# Substitutions in a minibinder against SH2 domain-containing adapter protein B-like

An arginine-rich patch must be met with oxygen atoms, an exposed strand edge with backbone hydrogen bonds, and a nonpolar surface with hydrocarbon. The site considered here, on SH2 domain-containing adapter protein B-like from Amniota, presents all of these close together to a 91-residue minibinder. The structures and outcomes below come from a computational model and, however plausible, have not been checked by experiment.

Target sequence: MRQSSPSPSSSDRRRQLRAPGGGFKPIKHGSPEFCGILGERVDPTIPLEKQIWYHGAISRTDAENLLRLCKECSYLVRNSQTSKHDYSLSLKSNQGFMHMKLTKTKEKYILGQNSPPFESVPEVIHYYTAKKLPIKGAEHLSLLYPVAVRTL

Starting binder: QFINYYGGSFMSESKKKAFKKDFLKDLKKVKSSKEVLEVIEMLDEIAKGIDPTLPSNNYIAGYLLMLPEKDEKLKEELRKALIRRLEKLNQ

Predicted starting complex, target first:
Amino acid sequence: MRQSSPSPSSSDRRRQLRAPGGGFKPIKHGSPEFCGILGERVDPTIPLEKQIWYHGAISRTDAENLLRLCKECSYLVRNSQTSKHDYSLSLKSNQGFMHMKLTKTKEKYILGQNSPPFESVPEVIHYYTAKKLPIKGAEHLSLLYPVAVRTL
Amino acid sequence: QFINYYGGSFMSESKKKAFKKDFLKDLKKVKSSKEVLEVIEMLDEIAKGIDPTLPSNNYIAGYLLMLPEKDEKLKEELRKALIRRLEKLNQ
Repeated sequence: MRQSSPSPSSSDRRRQLRAPGGGFKPIKHGSPEFCGILGERVDPTIPLEKQIWYHGAISRTDAENLLRLCKECSYLVRNSQTSKHDYSLSLKSNQGFMHMKLTKTKEKYILGQNSPPFESVPEVIHYYTAKKLPIKGAEHLSLLYPVAVRTL
Repeated sequence: QFINYYGGSFMSESKKKAFKKDFLKDLKKVKSSKEVLEVIEMLDEIAKGIDPTLPSNNYIAGYLLMLPEKDEKLKEELRKALIRRLEKLNQ
């Protein structure tokens, strides 16, 4: 919450942000309490509906609005708008918002064709907090900054 | 590597033009019919309102992850280009 720069001021710049402090990249104004929680590990034993990054029945456009002011590698999970058994992963990249299916098949969950199968969505997400996403052309992306559901 | 910002579900006309240009440029580099077919399948999912399945090791698939949700004309244009590329690869 109090990362005075969600991109550390000395090590991260917008398009050209690097560790040395040349140009600056300001903290985007808006609702920073919705943007990623640095250092928070995903605990895959917590049920999906209690995970802070699980937003339930929000739309793709709602996910984009939540991600708009977040830094790259911010993410959330939502229900699929078309399948009761699937979910969608929404991710911020510097090129735009990426949306992809989290598929339930035969009691397992996968993120794409070559994902290892897992027993739950939180286990898929936990795996990709430590691994880069298999997106050719954007291999630096991983699930770094969960976008928290606005809590009560 | 993706080089431009394309926006989101409300991609402006100029961003759509850049998106198409970059997609077509990279599509010309694809030599595998399998890769083209995977992207066609992703586009079919998107046409049904389904967020796409992430294929393995497919460079142009990343464009589909960013495709505007409700732009039927853009989807049709991409589909035509993919079919044309597939036909060229099968010659």

In the starting model, a binder loop spanning I50 to S56 runs from target R60 and R78, past target K101, toward target P134 and I135. Binder L65 and M66 lie against the target strand around M98, and the binder's N-terminal loop meets target Q95. Each mutant carries one substitution in the binder and is compared with the incumbent, the best design up to that point.

Mutant 1. T53P replaces a loop threonine that grazes target K101, G112 and Q113. The substitution is predicted to be beneficial, and this mutant becomes the incumbent. The proline makes only light contact with target M100, K101, L111 and G112, but binder L54 switches its backbone hydrogen bond from target Q113 to L111. Binder G7 also gains a backbone bond to target F97, and binder I50 rests against target K101. Proline restricts backbone rotation and may hold the loop in a better-fitting shape.

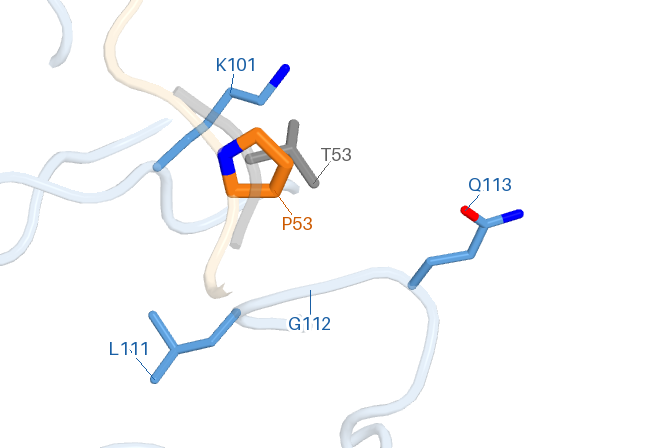
T53P, with the old side chain in gray, the new one in orange, and target K101, L111, G112 and Q113 in blue. Throughout, dashed lines are the polar contacts of just the one model drawn; the text counts only contacts that most of the models share.

Mutant 2. E45Q removes the charge from a helix 2 glutamate that forms a salt bridge with target K101. The predicted effect is neutral, and E45 stays. Glutamine only brushes the lysine, so the bridge appears dispensable, perhaps because water competes well for both charges.

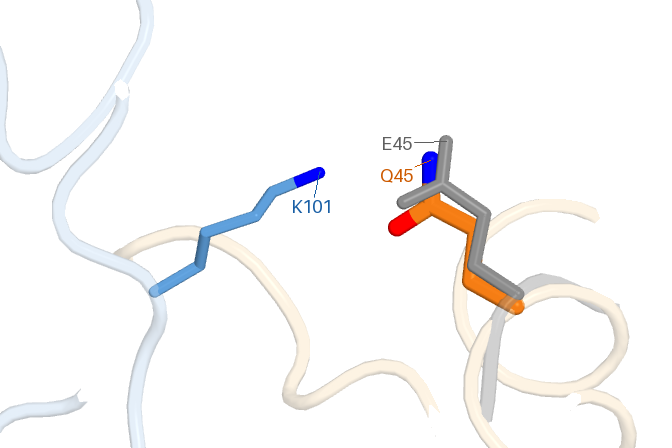
E45Q beside target K101.

Mutant 3. F2L alters an N-terminal residue that lies against target Q95 and G137 and hydrogen-bonds to Q95 through its backbone. The model predicts no appreciable change, and the incumbent stands. Leucine keeps no steady contact with the target, while binder F10 settles against target T61. Either the original contacts add little or the new one offsets their loss.

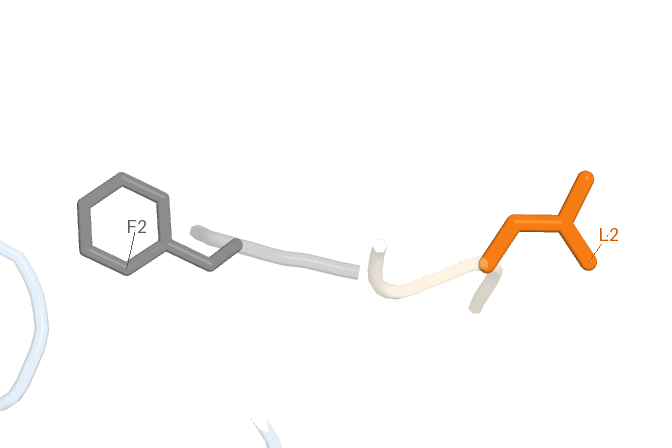
F2L, with the earlier binder superimposed on the mutant's pose and no target residue near enough to draw.

Mutant 4. N57W puts tryptophan in place of a loop asparagine that has only glancing contact with target K136. This is predicted to be strongly deleterious and is discarded. The model cannot place the mutant on the target with confidence. The indole may crowd the target loop around K136, or asparagine may support a backbone shape that tryptophan does not.

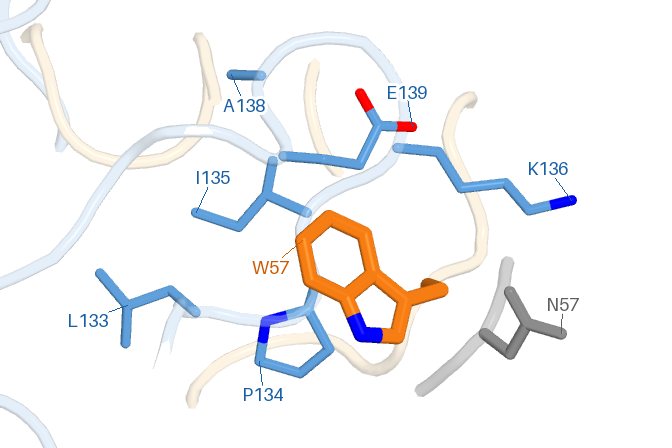
N57W overlaid on the incumbent's pose, near target P134, I135, K136 and E139.

Mutant 5. F2Y adds a hydroxyl to the phenylalanine that sits against target Q95 and G137. The prediction is neutral, so F2 is retained. Tyrosine lies against target K71 instead, and binder F10 again meets target T61. Together with F2L, this suggests a mobile terminus that does not depend on any one resting place.

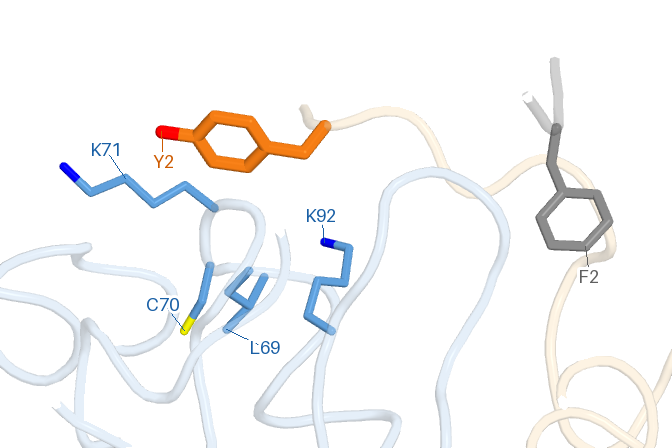
F2Y near target L69, C70, K71 and K92, with the earlier binder superimposed on the mutant's pose.

Mutant 6. Q1N shortens the first residue, which rests on target G137. It is predicted to leave the stability of the complex essentially unchanged and is not adopted. Asparagine makes no persistent target contact, so the glutamine's contact probably contributes little.

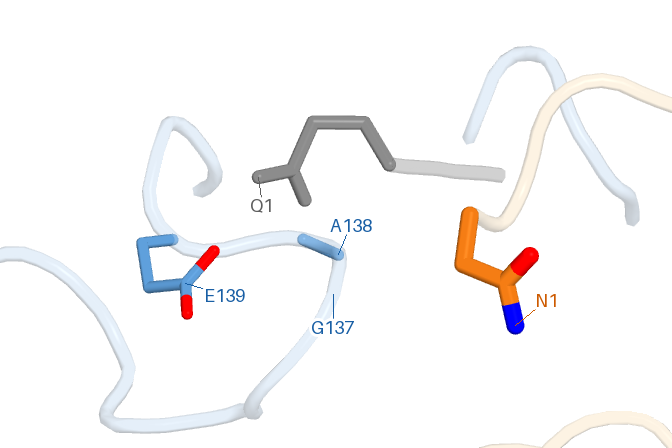
Q1N near target G137, A138 and E139.

Mutant 7. D51I replaces a loop aspartate that forms salt bridges with target R60 and R78, hydrogen-bonds to target S88, and lies against target H99 and M100. The mutant is predicted to destabilize the complex severely and is rejected. No reliable pose emerges. SH2 domains typically receive the phosphate of phosphotyrosine in such a basic pocket. The carboxylate plausibly supplies similar charge here, whereas isoleucine would cover the arginines without compensating them.

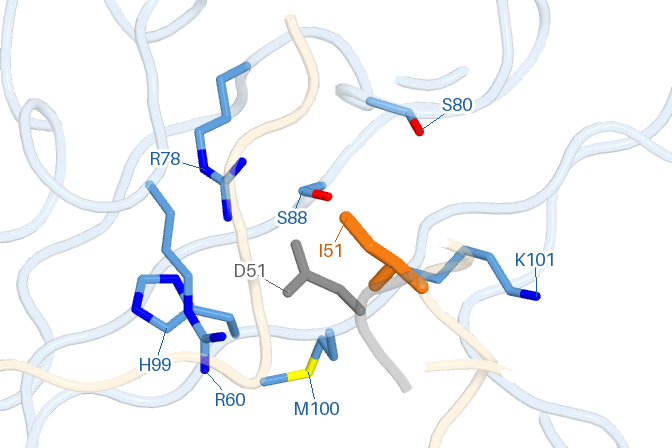
D51I overlaid on the incumbent's pose, among target R60, R78, S88, H99, M100 and K101.

Mutant 8. G62S adds a small side chain in helix 3, where glycine makes only marginal contact with target I135. The substitution is predicted to stabilize the complex, and the new incumbent carries both T53P and G62S. The serine hydrogen-bonds to the backbone of target K136. Binder Q1 also gains a hydrogen bond to target E139, and binder F10 meets target T61, as it does in the neutral F2 mutants. The likely benefit is a hydroxyl that reaches the target backbone with little added bulk, and serine may also steady the helix relative to glycine.

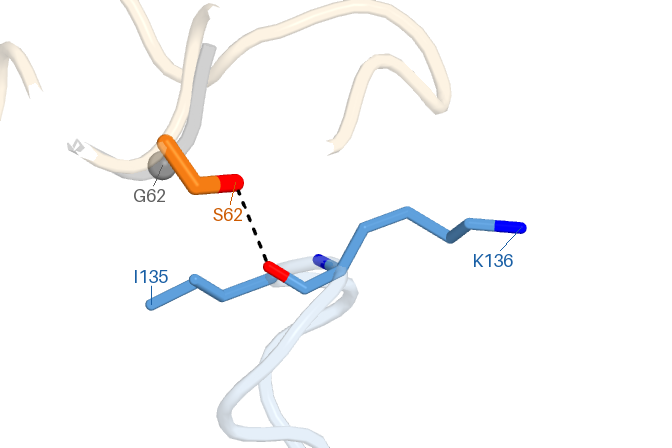
G62S beside target I135 and K136.

Mutant 9. L67R changes a loop residue whose backbone hydrogen-bonds to target R60. A strongly deleterious effect is predicted, and L67 is kept. The new arginine sits close to target R60, which now bonds to the backbone of binder G49. Binder Q1 loses its bond to target E139, and binder F2 its contacts with target Q95 and G137. Repulsion between the neighboring positive charges is the likely cause.

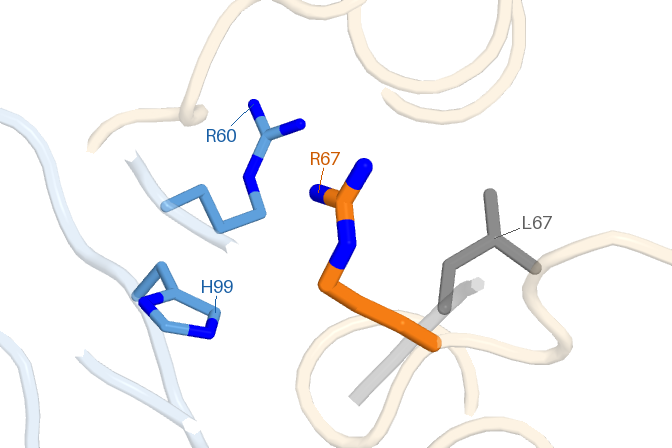
L67R beside target R60 and H99.

Mutant 10. N58D converts a loop asparagine that skims target K136 into an acid. The complex is predicted to be greatly destabilized, so the incumbent is unchanged. Aspartate finds no steady partner, despite the nearby lysine. Binder F2, G7 and E45 lose contacts with target Q95, F97 and K101, respectively. The local contacts do not explain so widespread an effect.

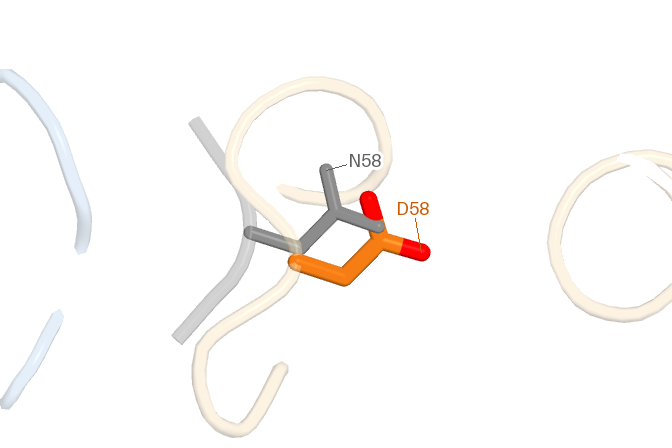
N58D, with no target residue close enough to be shown.

Mutant 11. L65R replaces a helix 3 leucine that nestles against target M98, M100 and I135 and pairs its backbone with target H99. The model predicts a large destabilization, and the mutant is dropped. Its placement on the target is uncertain. A long, charged side chain is probably a poor match for this nonpolar patch, where it would lose hydration without gaining a countercharge.

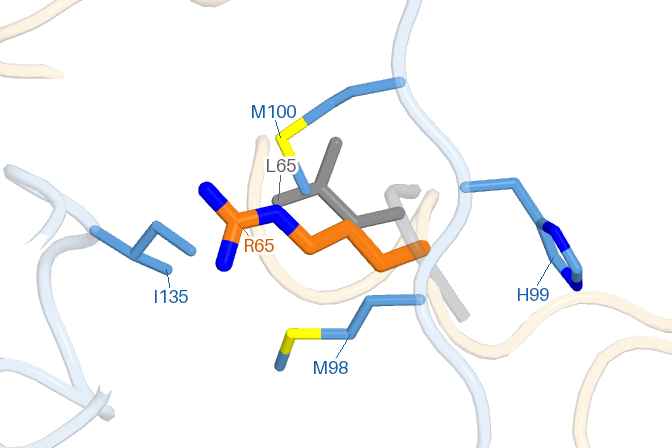
L65R overlaid on the incumbent's pose, with target M98, H99, M100 and I135.

Mutant 12. G8L introduces a bulky side chain at a loop glycine that lightly touches target E64 and F97. It is predicted to be highly deleterious and is not carried forward. Leucine does lie against target F97, but the binder shifts, and its Q1 and F2 lose contacts with target E139, Q95 and G137. The original pose may need glycine's small size or its backbone freedom, which an added hydrophobic contact does not replace.

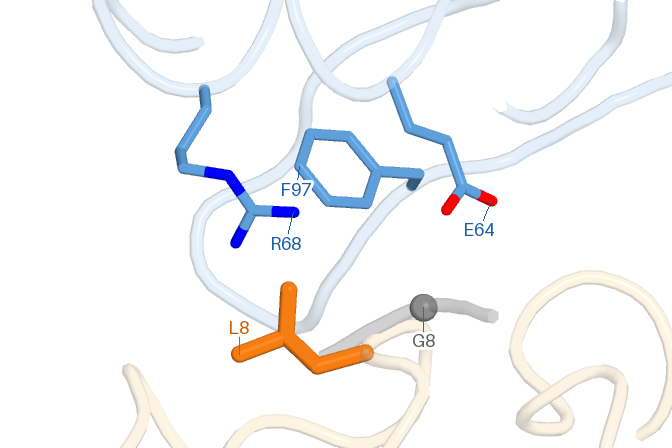
G8L near target E64, R68 and F97.

Mutant 13. Y6H exchanges the ring of a loop residue whose backbone hydrogen-bonds to that of target Q95. This is predicted to destabilize the complex substantially, and Y6 remains. Histidine only grazes target Q95 and G96. Binder N4 gains contact with target N94, but binder Y5 leaves target G96, G7 loses its backbone bond to target F97, and Q1 loses its bond to target E139. Tyrosine may help hold this segment in register with the target strand.

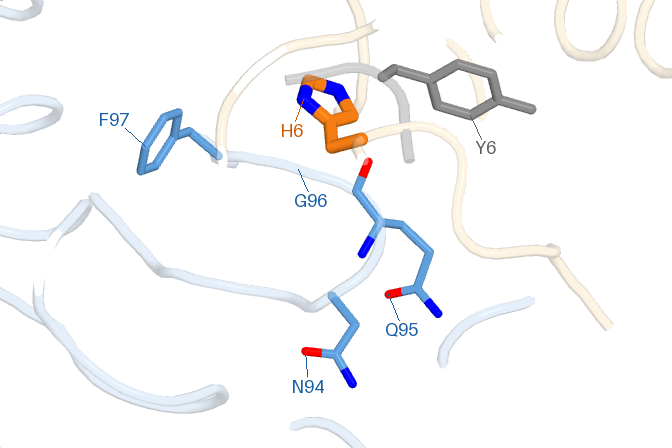
Y6H alongside target N94, Q95, G96 and F97.

Mutant 14. P52K replaces the loop proline that forms a backbone hydrogen bond with target K101. The predicted outcome is strongly deleterious, and the proline is retained. The model finds no dependable arrangement of the complex. Lysine would loosen the backbone right beside binder D51 and bring positive charge toward target K101, and either could be responsible.

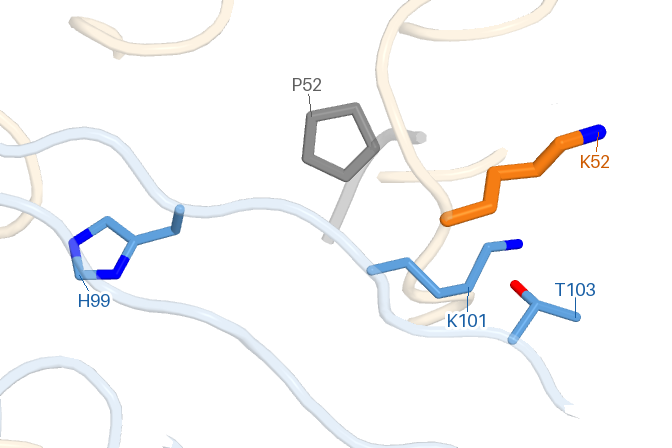
P52K overlaid on the incumbent's pose, near target H99, K101 and T103.

Mutant 15. K48M removes the charge from a helix 2 lysine that has slight contact with target T82. A major destabilization is predicted, and the incumbent is kept. The mutant cannot be positioned reliably. Such slight contact does not account for the result, although the lysine may have a role within the binder itself.

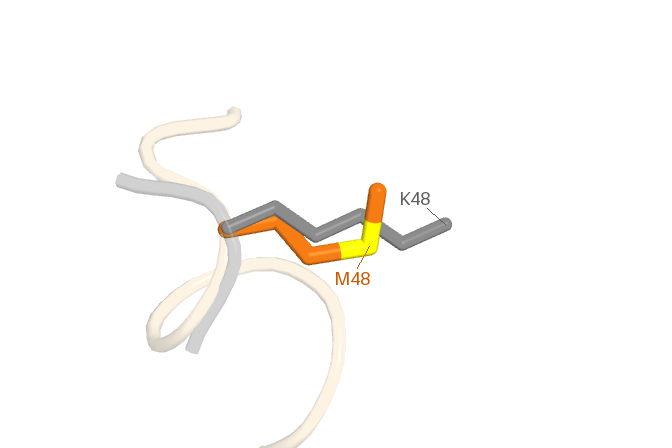
K48M overlaid on the incumbent's pose, with no target residue within drawing range.

Mutant 16. S56L substitutes leucine for a loop serine that hydrogen-bonds to target N114. The mutant is predicted to be severely deleterious and is set aside. No well-defined binding mode results. Leucine cannot make the side-chain hydrogen bond, and its bulk probably fits poorly against this polar target loop.

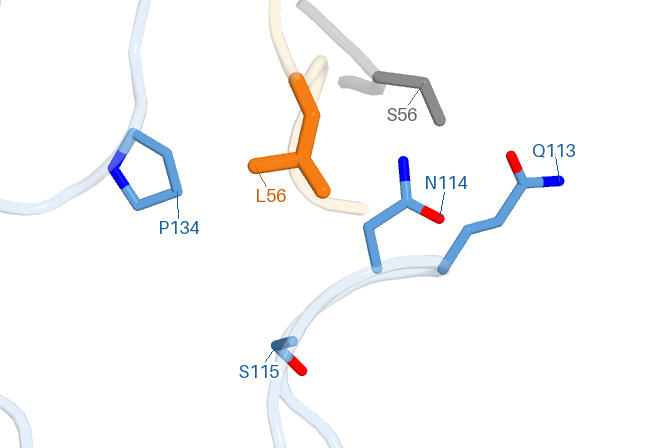
S56L near target Q113, N114, S115 and P134.

Mutant 17. M66K places a charge in helix 3, where methionine lies against target Q95 and M98. It is predicted to destabilize the complex markedly, so M66 stays. The lysine hydrogen-bonds to the backbone of target K136, but the pose moves, and binder Q1 and F2 lose contacts with target E139, Q95 and G137. The new bond apparently cannot make up for the lost nonpolar packing.

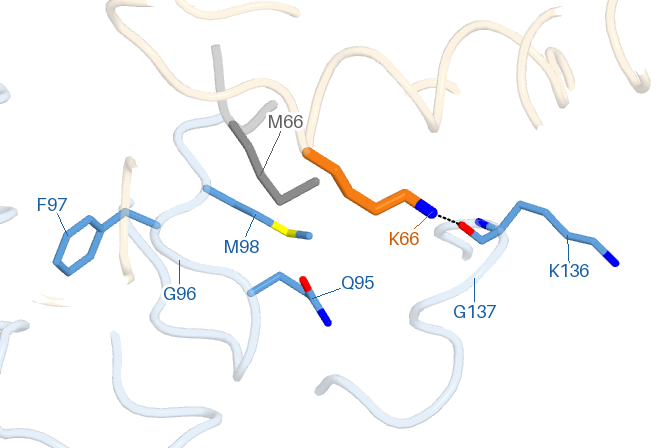
M66K with target Q95, M98, K136 and G137.

Mutant 18. L54E replaces a loop leucine that fits against target L111, P134 and I135 and bonds to the L111 backbone. The substitution is predicted to be strongly deleterious and is rejected. The model again yields no trustworthy pose. Burying a carboxylate among these nonpolar residues would probably be costly.

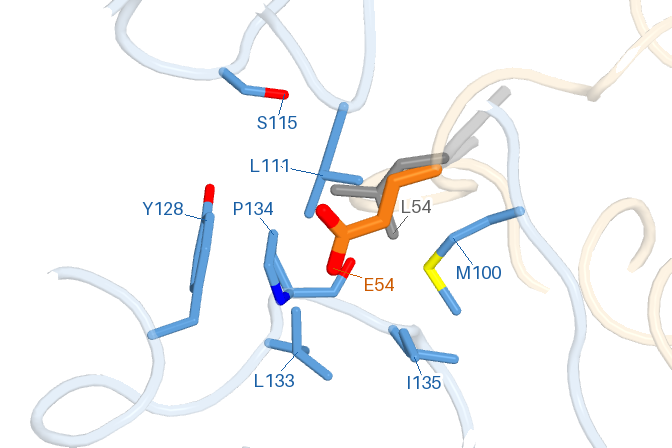
L54E overlaid on the incumbent's pose, among target M100, L111, P134 and I135.

The best design overall is mutant 8, which combines T53P and G62S. It is predicted to form a much more stable complex than the starting binder, and its interface is modelled with confidence.

Final binder: QFINYYGGSFMSESKKKAFKKDFLKDLKKVKSSKEVLEVIEMLDEIAKGIDPPLPSNNYIASYLLMLPEKDEKLKEELRKALIRRLEKLNQ

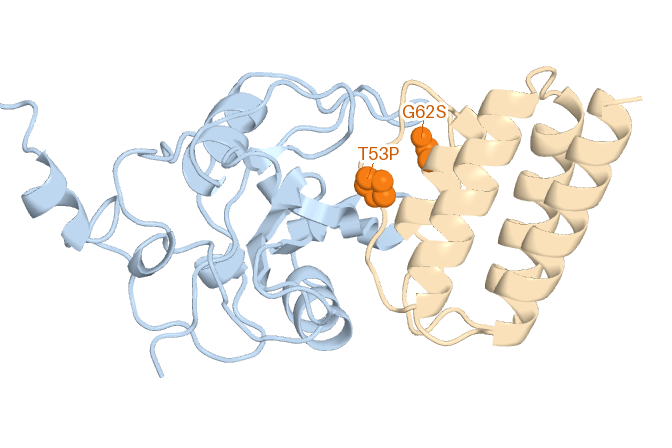
The final complex, with the target in pale blue, the binder in pale orange, and the substituted side chains P53 and S62 as orange spheres.

For this target, the predictions favor an acid at binder position 51, facing target R60 and R78, followed by prolines at 52 and 53 that probably stiffen the loop. They favor nonpolar side chains at binder positions 54, 65 and 66, covering target M98, M100, L111, P134 and I135. Small hydroxyl side chains suit binder positions 56 and 62, where they reach target N114 and the K136 backbone. Binder Y6 and G8 appear to support backbone pairing along target Q95 to F97, whereas positions 1, 2 and 45 tolerate the conservative substitutions tried.

The predictions disfavor charge on the nonpolar patches, positive charge near target R60 or at binder position 52, and added bulk at binder positions 8, 56 and 57. They also favor keeping binder K48 and N58, which shows that a residue with little target contact is not necessarily free to change.